How does a protein hold on to a surface that is part charge and part grease? Our target, a helix-turn-helix domain-containing protein from Deinococcus, offers helices and loops where arginines lie among aromatic rings and prolines. A binder has to cover the nonpolar patches without stranding the charges beside them.

Here is the target: MKTFRPAPEDAPVMLRPSQIVKRYSLPRDRVYRAISSGELPAYDAGSPARPAFLIREAHVEAWLESLRVAPTAPRGNK

And here is the starting binder, a nanobody: DVQLVESGGGLVQPGGSLRLSCAASGDILSIVQMGWYRQAPGKQRELVATISGVGRTYYADSVKGRFTISRDNAKNTVYLQMNSLRPEDTAVYYCNAALPGDDDGLEDYWGQGTLVTVSS

This is the structural model for those sequences.
Amino acid sequence: MKTFRPAPEDAPVMLRPSQIVKRYSLPRDRVYRAISSGELPAYDAGSPARPAFLIREAHVEAWLESLRVAPTAPRGNK
Amino acid sequence: DVQLVESGGGLVQPGGSLRLSCAASGDILSIVQMGWYRQAPGKQRELVATISGVGRTYYADSVKGRFTISRDNAKNTVYLQMNSLRPEDTAVYYCNAALPGDDDGLEDYWGQGTLVTVSS
């Protein structure tokens, strides 16, 4: 017997790599490098032979903060 | 594009060991996963082992406990240590690399294969 239960309202939002690329305007290769290096924690919802990554939205945002570049000196004549 | 070069195949007696190597070159920064597949004559290619960029591994049941996959990230090389070899392990072993494709798909790249023969 199957029963249906709606997800809790505070369930984590999971994103696919393509959604991260589109949502945050990031280079695809950079997102995958971050997953492969472990910089961006990911879940593998695929088969053992065929990865299919899911990423918590909160982890994307934390990772992006870690990439924040300090402003370079203003382009100026001094 | 990625190029994969396998080495280490050969003839070995049952119970023996071999170590296969696969060196990746080219556009290697985007590799998601590397692995080893094998194909015996008259059979379909089957998955043997995989390793992800963070070192997460998978093994087919038929080789678990006997084979070990490992990766040297500095050299972009994966290895397959094959111990306690059996005649049914005889096959051409192919290195595989999975790279990002369109959307969330992956594209597979393959080496040319290295023959492993386990026979008396």

Every structure and every effect on binding you will hear about is computed by a predictive model, and none is measured. Numbering runs sequentially along each chain, with no antibody scheme. Substitutions are always in the binder, and each mutant is built on the running best and compared with it.

In the starting model, the binder's CDR1 lies against the target helix carrying Y32 and S36, and its CDR2 reaches the target loop around P48. CDR3 brings acidic side chains to the target's R16 and R50.

We begin with R56->K + P100->E, which makes the predicted interaction far weaker. The binder's R56, in CDR2, only grazes target D44, while P100, in CDR3, rests against target R28 and Y32. The mutant has no reliable bound structure to inspect. Losing proline's rigid, nonpolar ring may be the trouble, but we cannot separate the two substitutions.

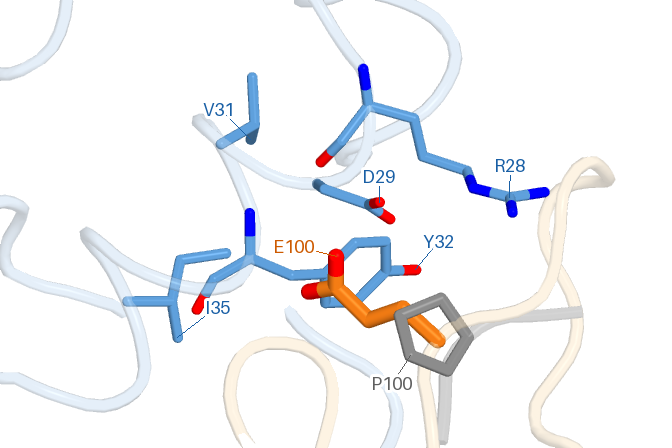
P100->E laid onto the earlier pose near target R28 and Y32, with the old side chain gray, the new one orange and target residues blue. Only one of the repeated predictions is pictured each time, with dashes for its possible hydrogen bonds; the discussion ignores those that don't recur across predictions.

Try I31->S in CDR1, and modelled binding drops steeply, leaving no trustworthy pose. I31 hydrogen-bonds to target S36 through its backbone, which serine could also do, so that contact doesn't explain the loss. Perhaps a bulky nonpolar side chain holds this loop in shape.

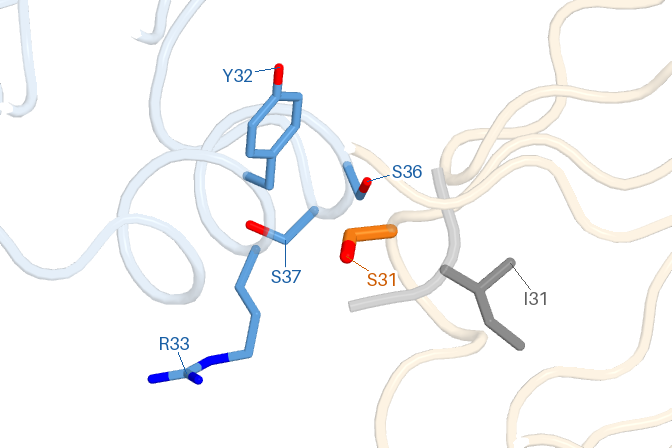
I31->S laid onto the earlier pose near target R33 and S36.

Once T50->L + G53->A is made in CDR2, the binder is expected to grip far more loosely. The original residues just brush target P48 and S36, respectively. Both replacements are larger, so crowding is conceivable, but the model cannot place this mutant with confidence.

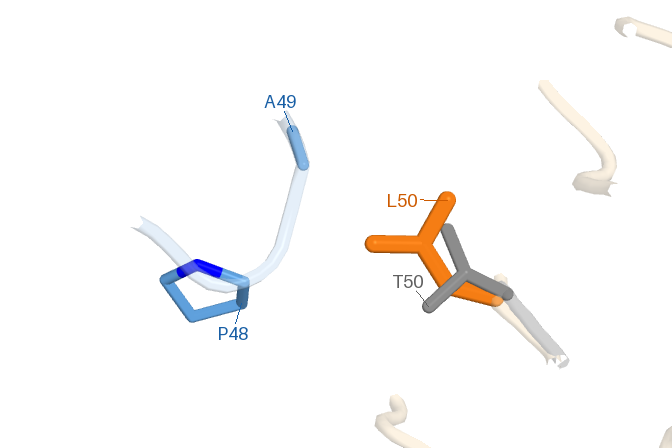
T50->L laid onto the earlier pose beside target P48 and A49.

Relative to the running best, D104->Q in CDR3 makes the predicted interaction much weaker. The aspartate forms a salt bridge with target R16 and hydrogen-bonds to S18, including its backbone. Glutamine is longer and uncharged, so it probably cannot reproduce that arrangement, and no dependable pose emerges.

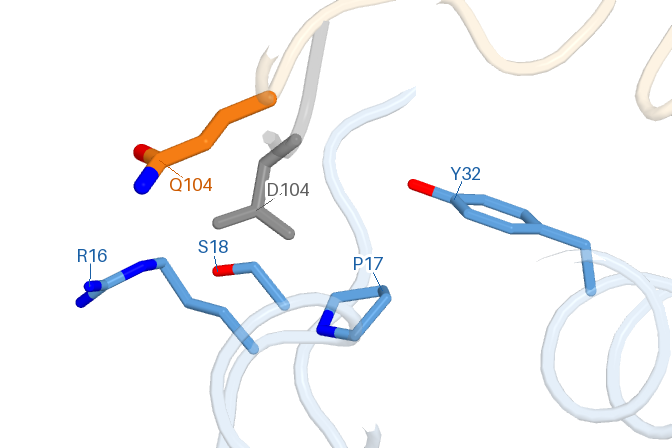
D104->Q laid onto the earlier pose near target R16 and S18.

Now V32->W + A98->L: binding rises sharply, per the model, and this becomes the running best. In CDR1, V32 touches target Y32, P51 and F53. Tryptophan spreads across P17, Y32, I35, S36 and F53, and hydrogen-bonds to the backbone of target Y32. In CDR3, A98 hardly reaches target R50, whereas leucine settles on P51. Elsewhere, the binder's L47 and T50 gain contacts with target P48, and P100 leaves target R28. The pair plausibly fills a nonpolar patch that the smaller residues left underused, though they must share the credit.

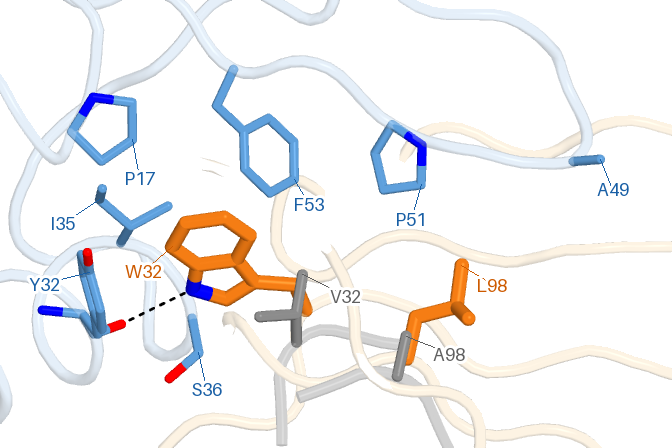
V32->W + A98->L among target P17, Y32, I35, P51 and F53.

With L29->W + V54->M, the binder should grip about as tightly as before, by prediction, so we keep neither. In CDR1, position 29 still leans on target R33 but loses its backbone hydrogen bond to S36, while the binder's I31 gains one. In CDR2, methionine reaches target G38, where valine only skimmed I35 and A42. The binder's T50 also loses its bond to target P48, so gains and losses may cancel.

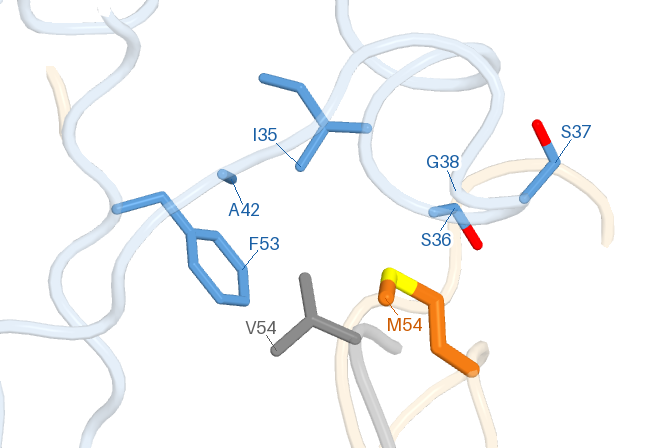
V54->M near target I35, G38 and A42.

L29->S + T50->D weakens the computed interaction severely, and no convincing pose remains. Serine removes the leucine side chain that lay against target R33. Aspartate puts a charge where threonine hydrogen-bonded to the backbone of target P48, and a backbone carbonyl would be a poor partner for it. Either could be responsible.

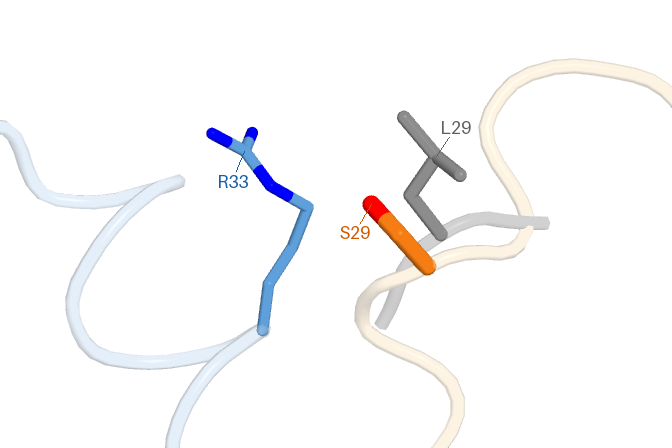
L29->S beside target R33.

We try Y58->M + P100->V, and modelled binding falls a long way, again without a credible pose. The binder's Y58, in CDR2, lies against target P48, and its P100 against target Y32. Both replacements are nonpolar, which suggests that grease alone is not enough and that at least one of these rings matters for its shape.

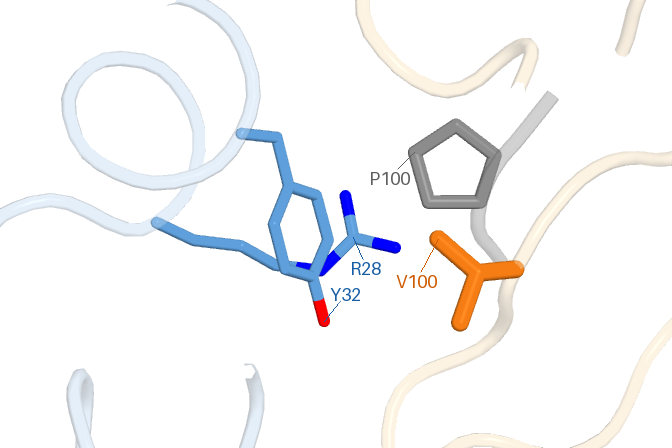
P100->V near target R28 and Y32.

Once D104->E + D108->T is made in CDR3, the predicted grip is looser. Glutamate still hydrogen-bonds to target S18, but loses the R16 salt bridge and the bond to the S18 backbone. Threonine gives up the salt bridge to target R50, and the binder's W32 sheds several contacts too. Taken with the glutamine mutant, this suggests that position 104 needs aspartate's short reach as well as its charge.

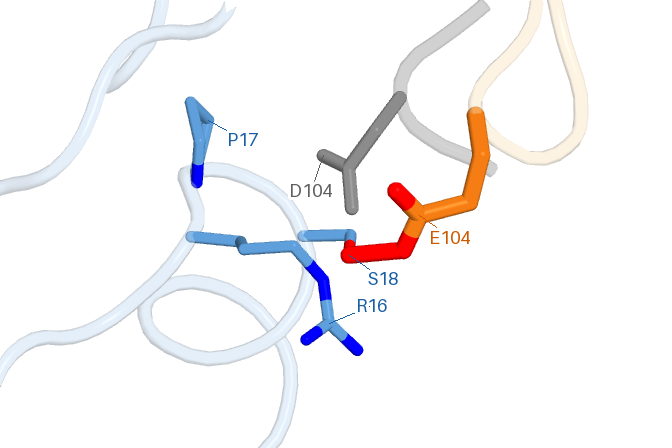
D104->E beside target R16, P17 and S18.

G53->A + R56->S leaves the predicted interaction neither stronger nor weaker, and the running best stands. Alanine now rests on target S36, which glycine scarcely touched, while the binder's W32 loses that contact. Serine still hydrogen-bonds to target D44, as arginine did through that residue's backbone. Since alanine fits here, T50->L becomes the likelier culprit in the earlier pair, although the background differs.

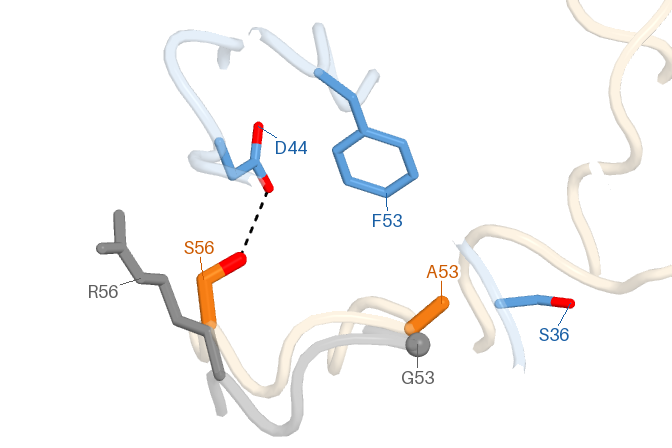
G53->A + R56->S near target S36, D44 and F53.

Try S30->E + S52->Y, and binding drops in the model. In CDR1, serine touches target R33, while glutamate touches Y32 and R33 and hydrogen-bonds to S36. In CDR2, tyrosine turns a faint contact with target F53 into real packing and bonds to the backbone of I35. The binder's R56 even gains a salt bridge to target D44. But its L98 comes off target P51, so the added contacts may come at the expense of the central fit.

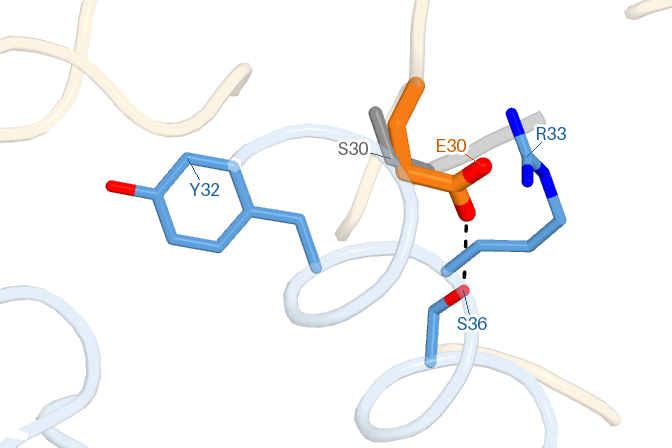
S30->E beside target Y32, R33 and S36.

With S30->Y + G53->A, the expected grip is about the same, and we carry neither forward. Tyrosine extends beyond target R33 to Y32 and D29, hydrogen-bonding to the latter, and alanine again meets target S36. Evidently, touching more of the target need not improve the prediction.

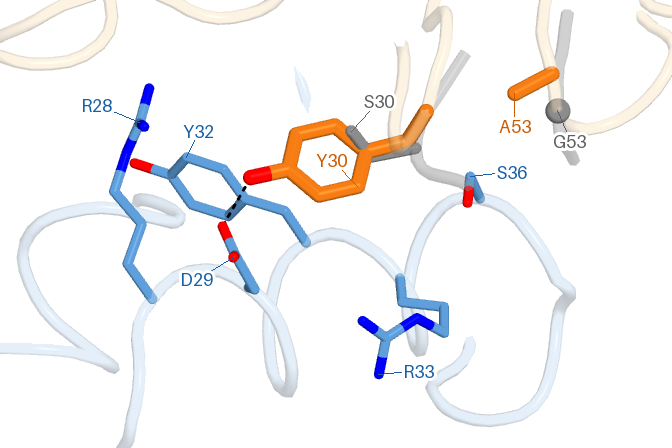
S30->Y + G53->A near target D29, Y32, R33 and S36.

S52->T makes the predicted interaction stronger, and we have a new running best. Serine barely reaches target F53, and threonine has no steady contact at all. Elsewhere, the binder's R56 gains a salt bridge to target D44 and I31 a backbone hydrogen bond to S36, while T50 loses its bond to P48. The effect looks indirect, with the branched side chain perhaps steadying CDR2.

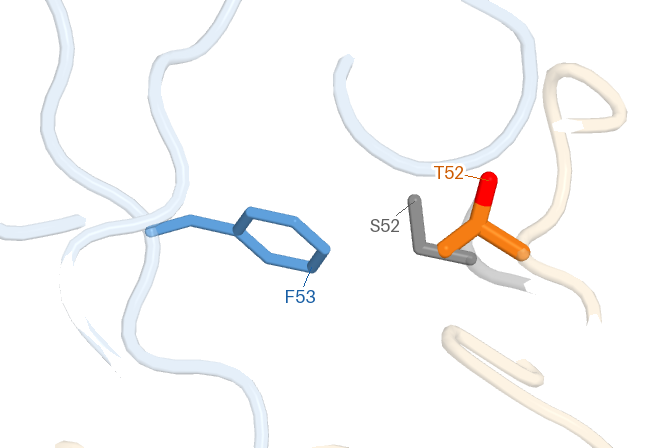
S52->T near target F53.

Next, I31->F + Y58->W: modelled binding rises, and both are carried forward. Phenylalanine keeps the backbone hydrogen bond to target S36, and tryptophan offers a broader ring to target P48. The new contacts appear elsewhere: the binder's D27 pairs with target R33, L29 meets S37, and the backbone of G101 bonds to Y32. The loops may simply seat better, though we cannot say which substitution is responsible.

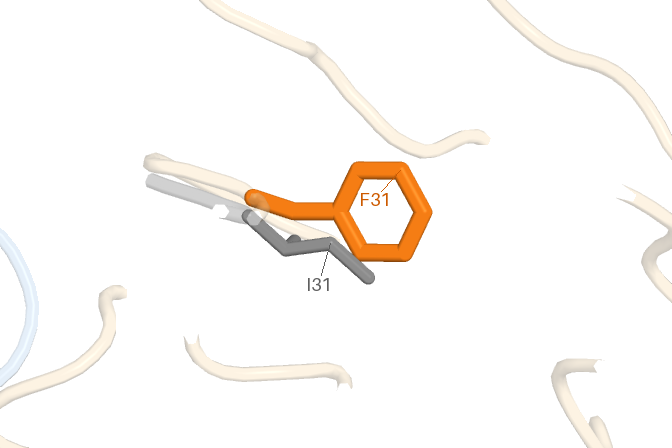
I31->F, with no target residue close enough to be drawn.

Once S30->G is made, the binder is predicted to hold more loosely. Serine only grazes target R33, and glycine only grazes R33 and S36. The binder's G101 switches its backbone hydrogen bond from target Y32 to R28. These contacts explain little, though glycine may make CDR1 too flexible.

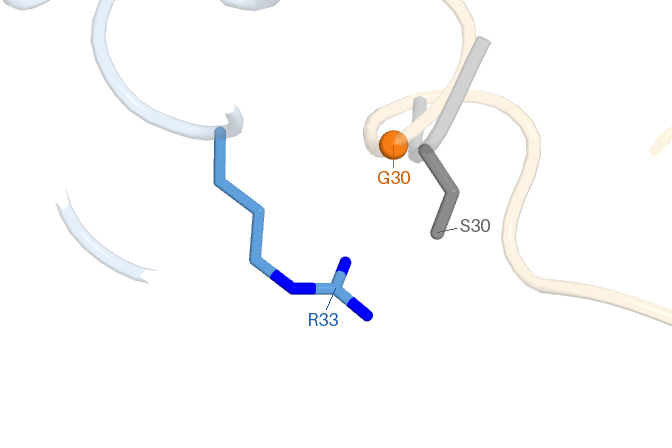
S30->G beside target R33.

Relative to the running best, S30->N leaves the computed interaction essentially unchanged, so serine stays. Asparagine turns the glancing contact with target R33 into a hydrogen bond, which may be worth little more than the bonds to water it replaces.

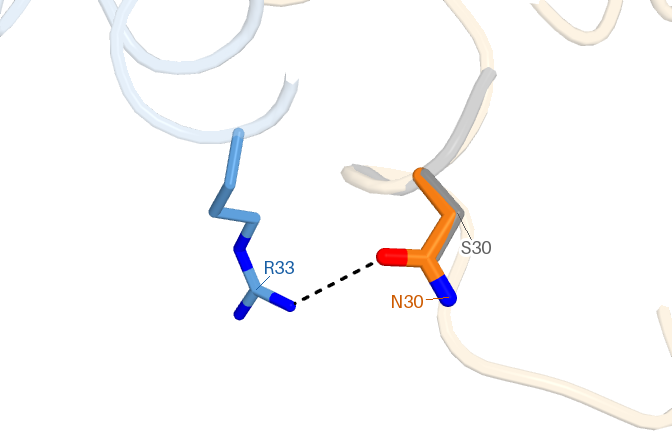
S30->N beside target R33.

We try L98->V + P100->F, and binding falls steeply, per the model. Leucine lies against target R50 and P51, but the shorter valine hardly reaches P51. Phenylalanine extends from target Y32 onto P17 and F53, and its backbone bonds to R28. That ring enters the patch occupied by the binder's W32, which loses both its packing and its hydrogen bond with target Y32. The two rings probably compete for space, and the shorter residue at 98 may add to the cost.

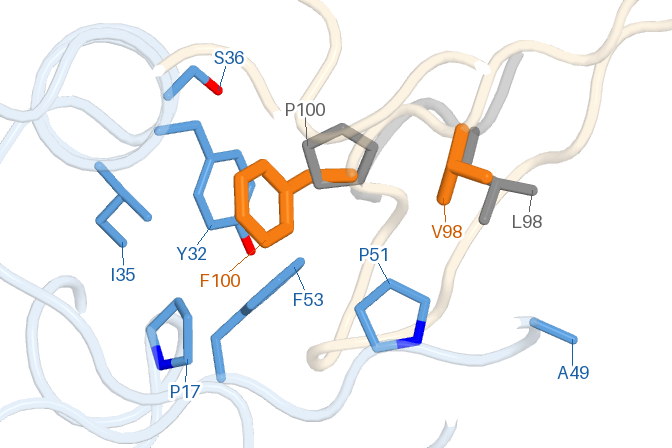
L98->V + P100->F near target P17, Y32, P51 and F53.

So the best design overall carries I31->F + V32->W + S52->T + Y58->W + A98->L. Its modelled interface is confident, and it is predicted to bind far better than the start.

Here is its sequence: DVQLVESGGGLVQPGGSLRLSCAASGDILSFWQMGWYRQAPGKQRELVATITGVGRTWYADSVKGRFTISRDNAKNTVYLQMNSLRPEDTAVYYCNALLPGDDDGLEDYWGQGTLVTVSS

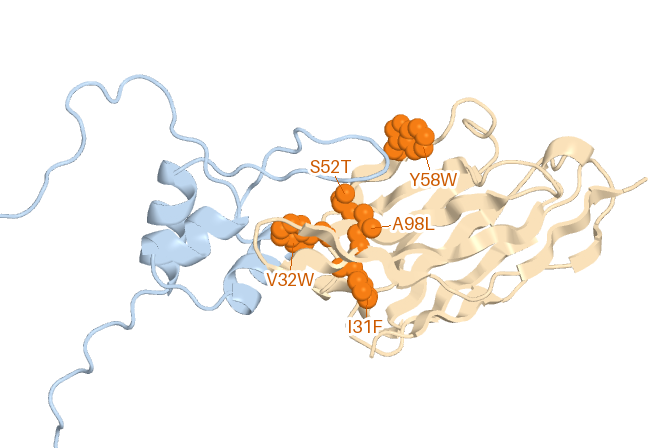
The whole final complex, with the target pale blue, the binder pale orange and side chains that differ from the start as orange spheres.

What, then, does this target want? The predictions favor a well-filled nonpolar center, with the binder's W32 against target P17, Y32, I35 and F53, its L98 on target P51, and an aromatic ring at binder position 58 over target P48. Around that center they favor matched charges, most clearly the binder's short, acidic D104 at target R16 and S18. The binder's D27, D102 and D108 meet target R33, R28 and R50, and its R56 meets D44. Behind the contacts, they favor a bulky hydrophobe at binder position 31 and threonine at 52.

The predictions argue against serine at binder position 31, glycine at 30, and a longer side chain at 104. Every mutant that replaces the binder's P100 or T50 also fares much worse, though always with a second substitution, so those are best left alone. And an extra contact at the rim appears to be worth little, especially if it disturbs the center.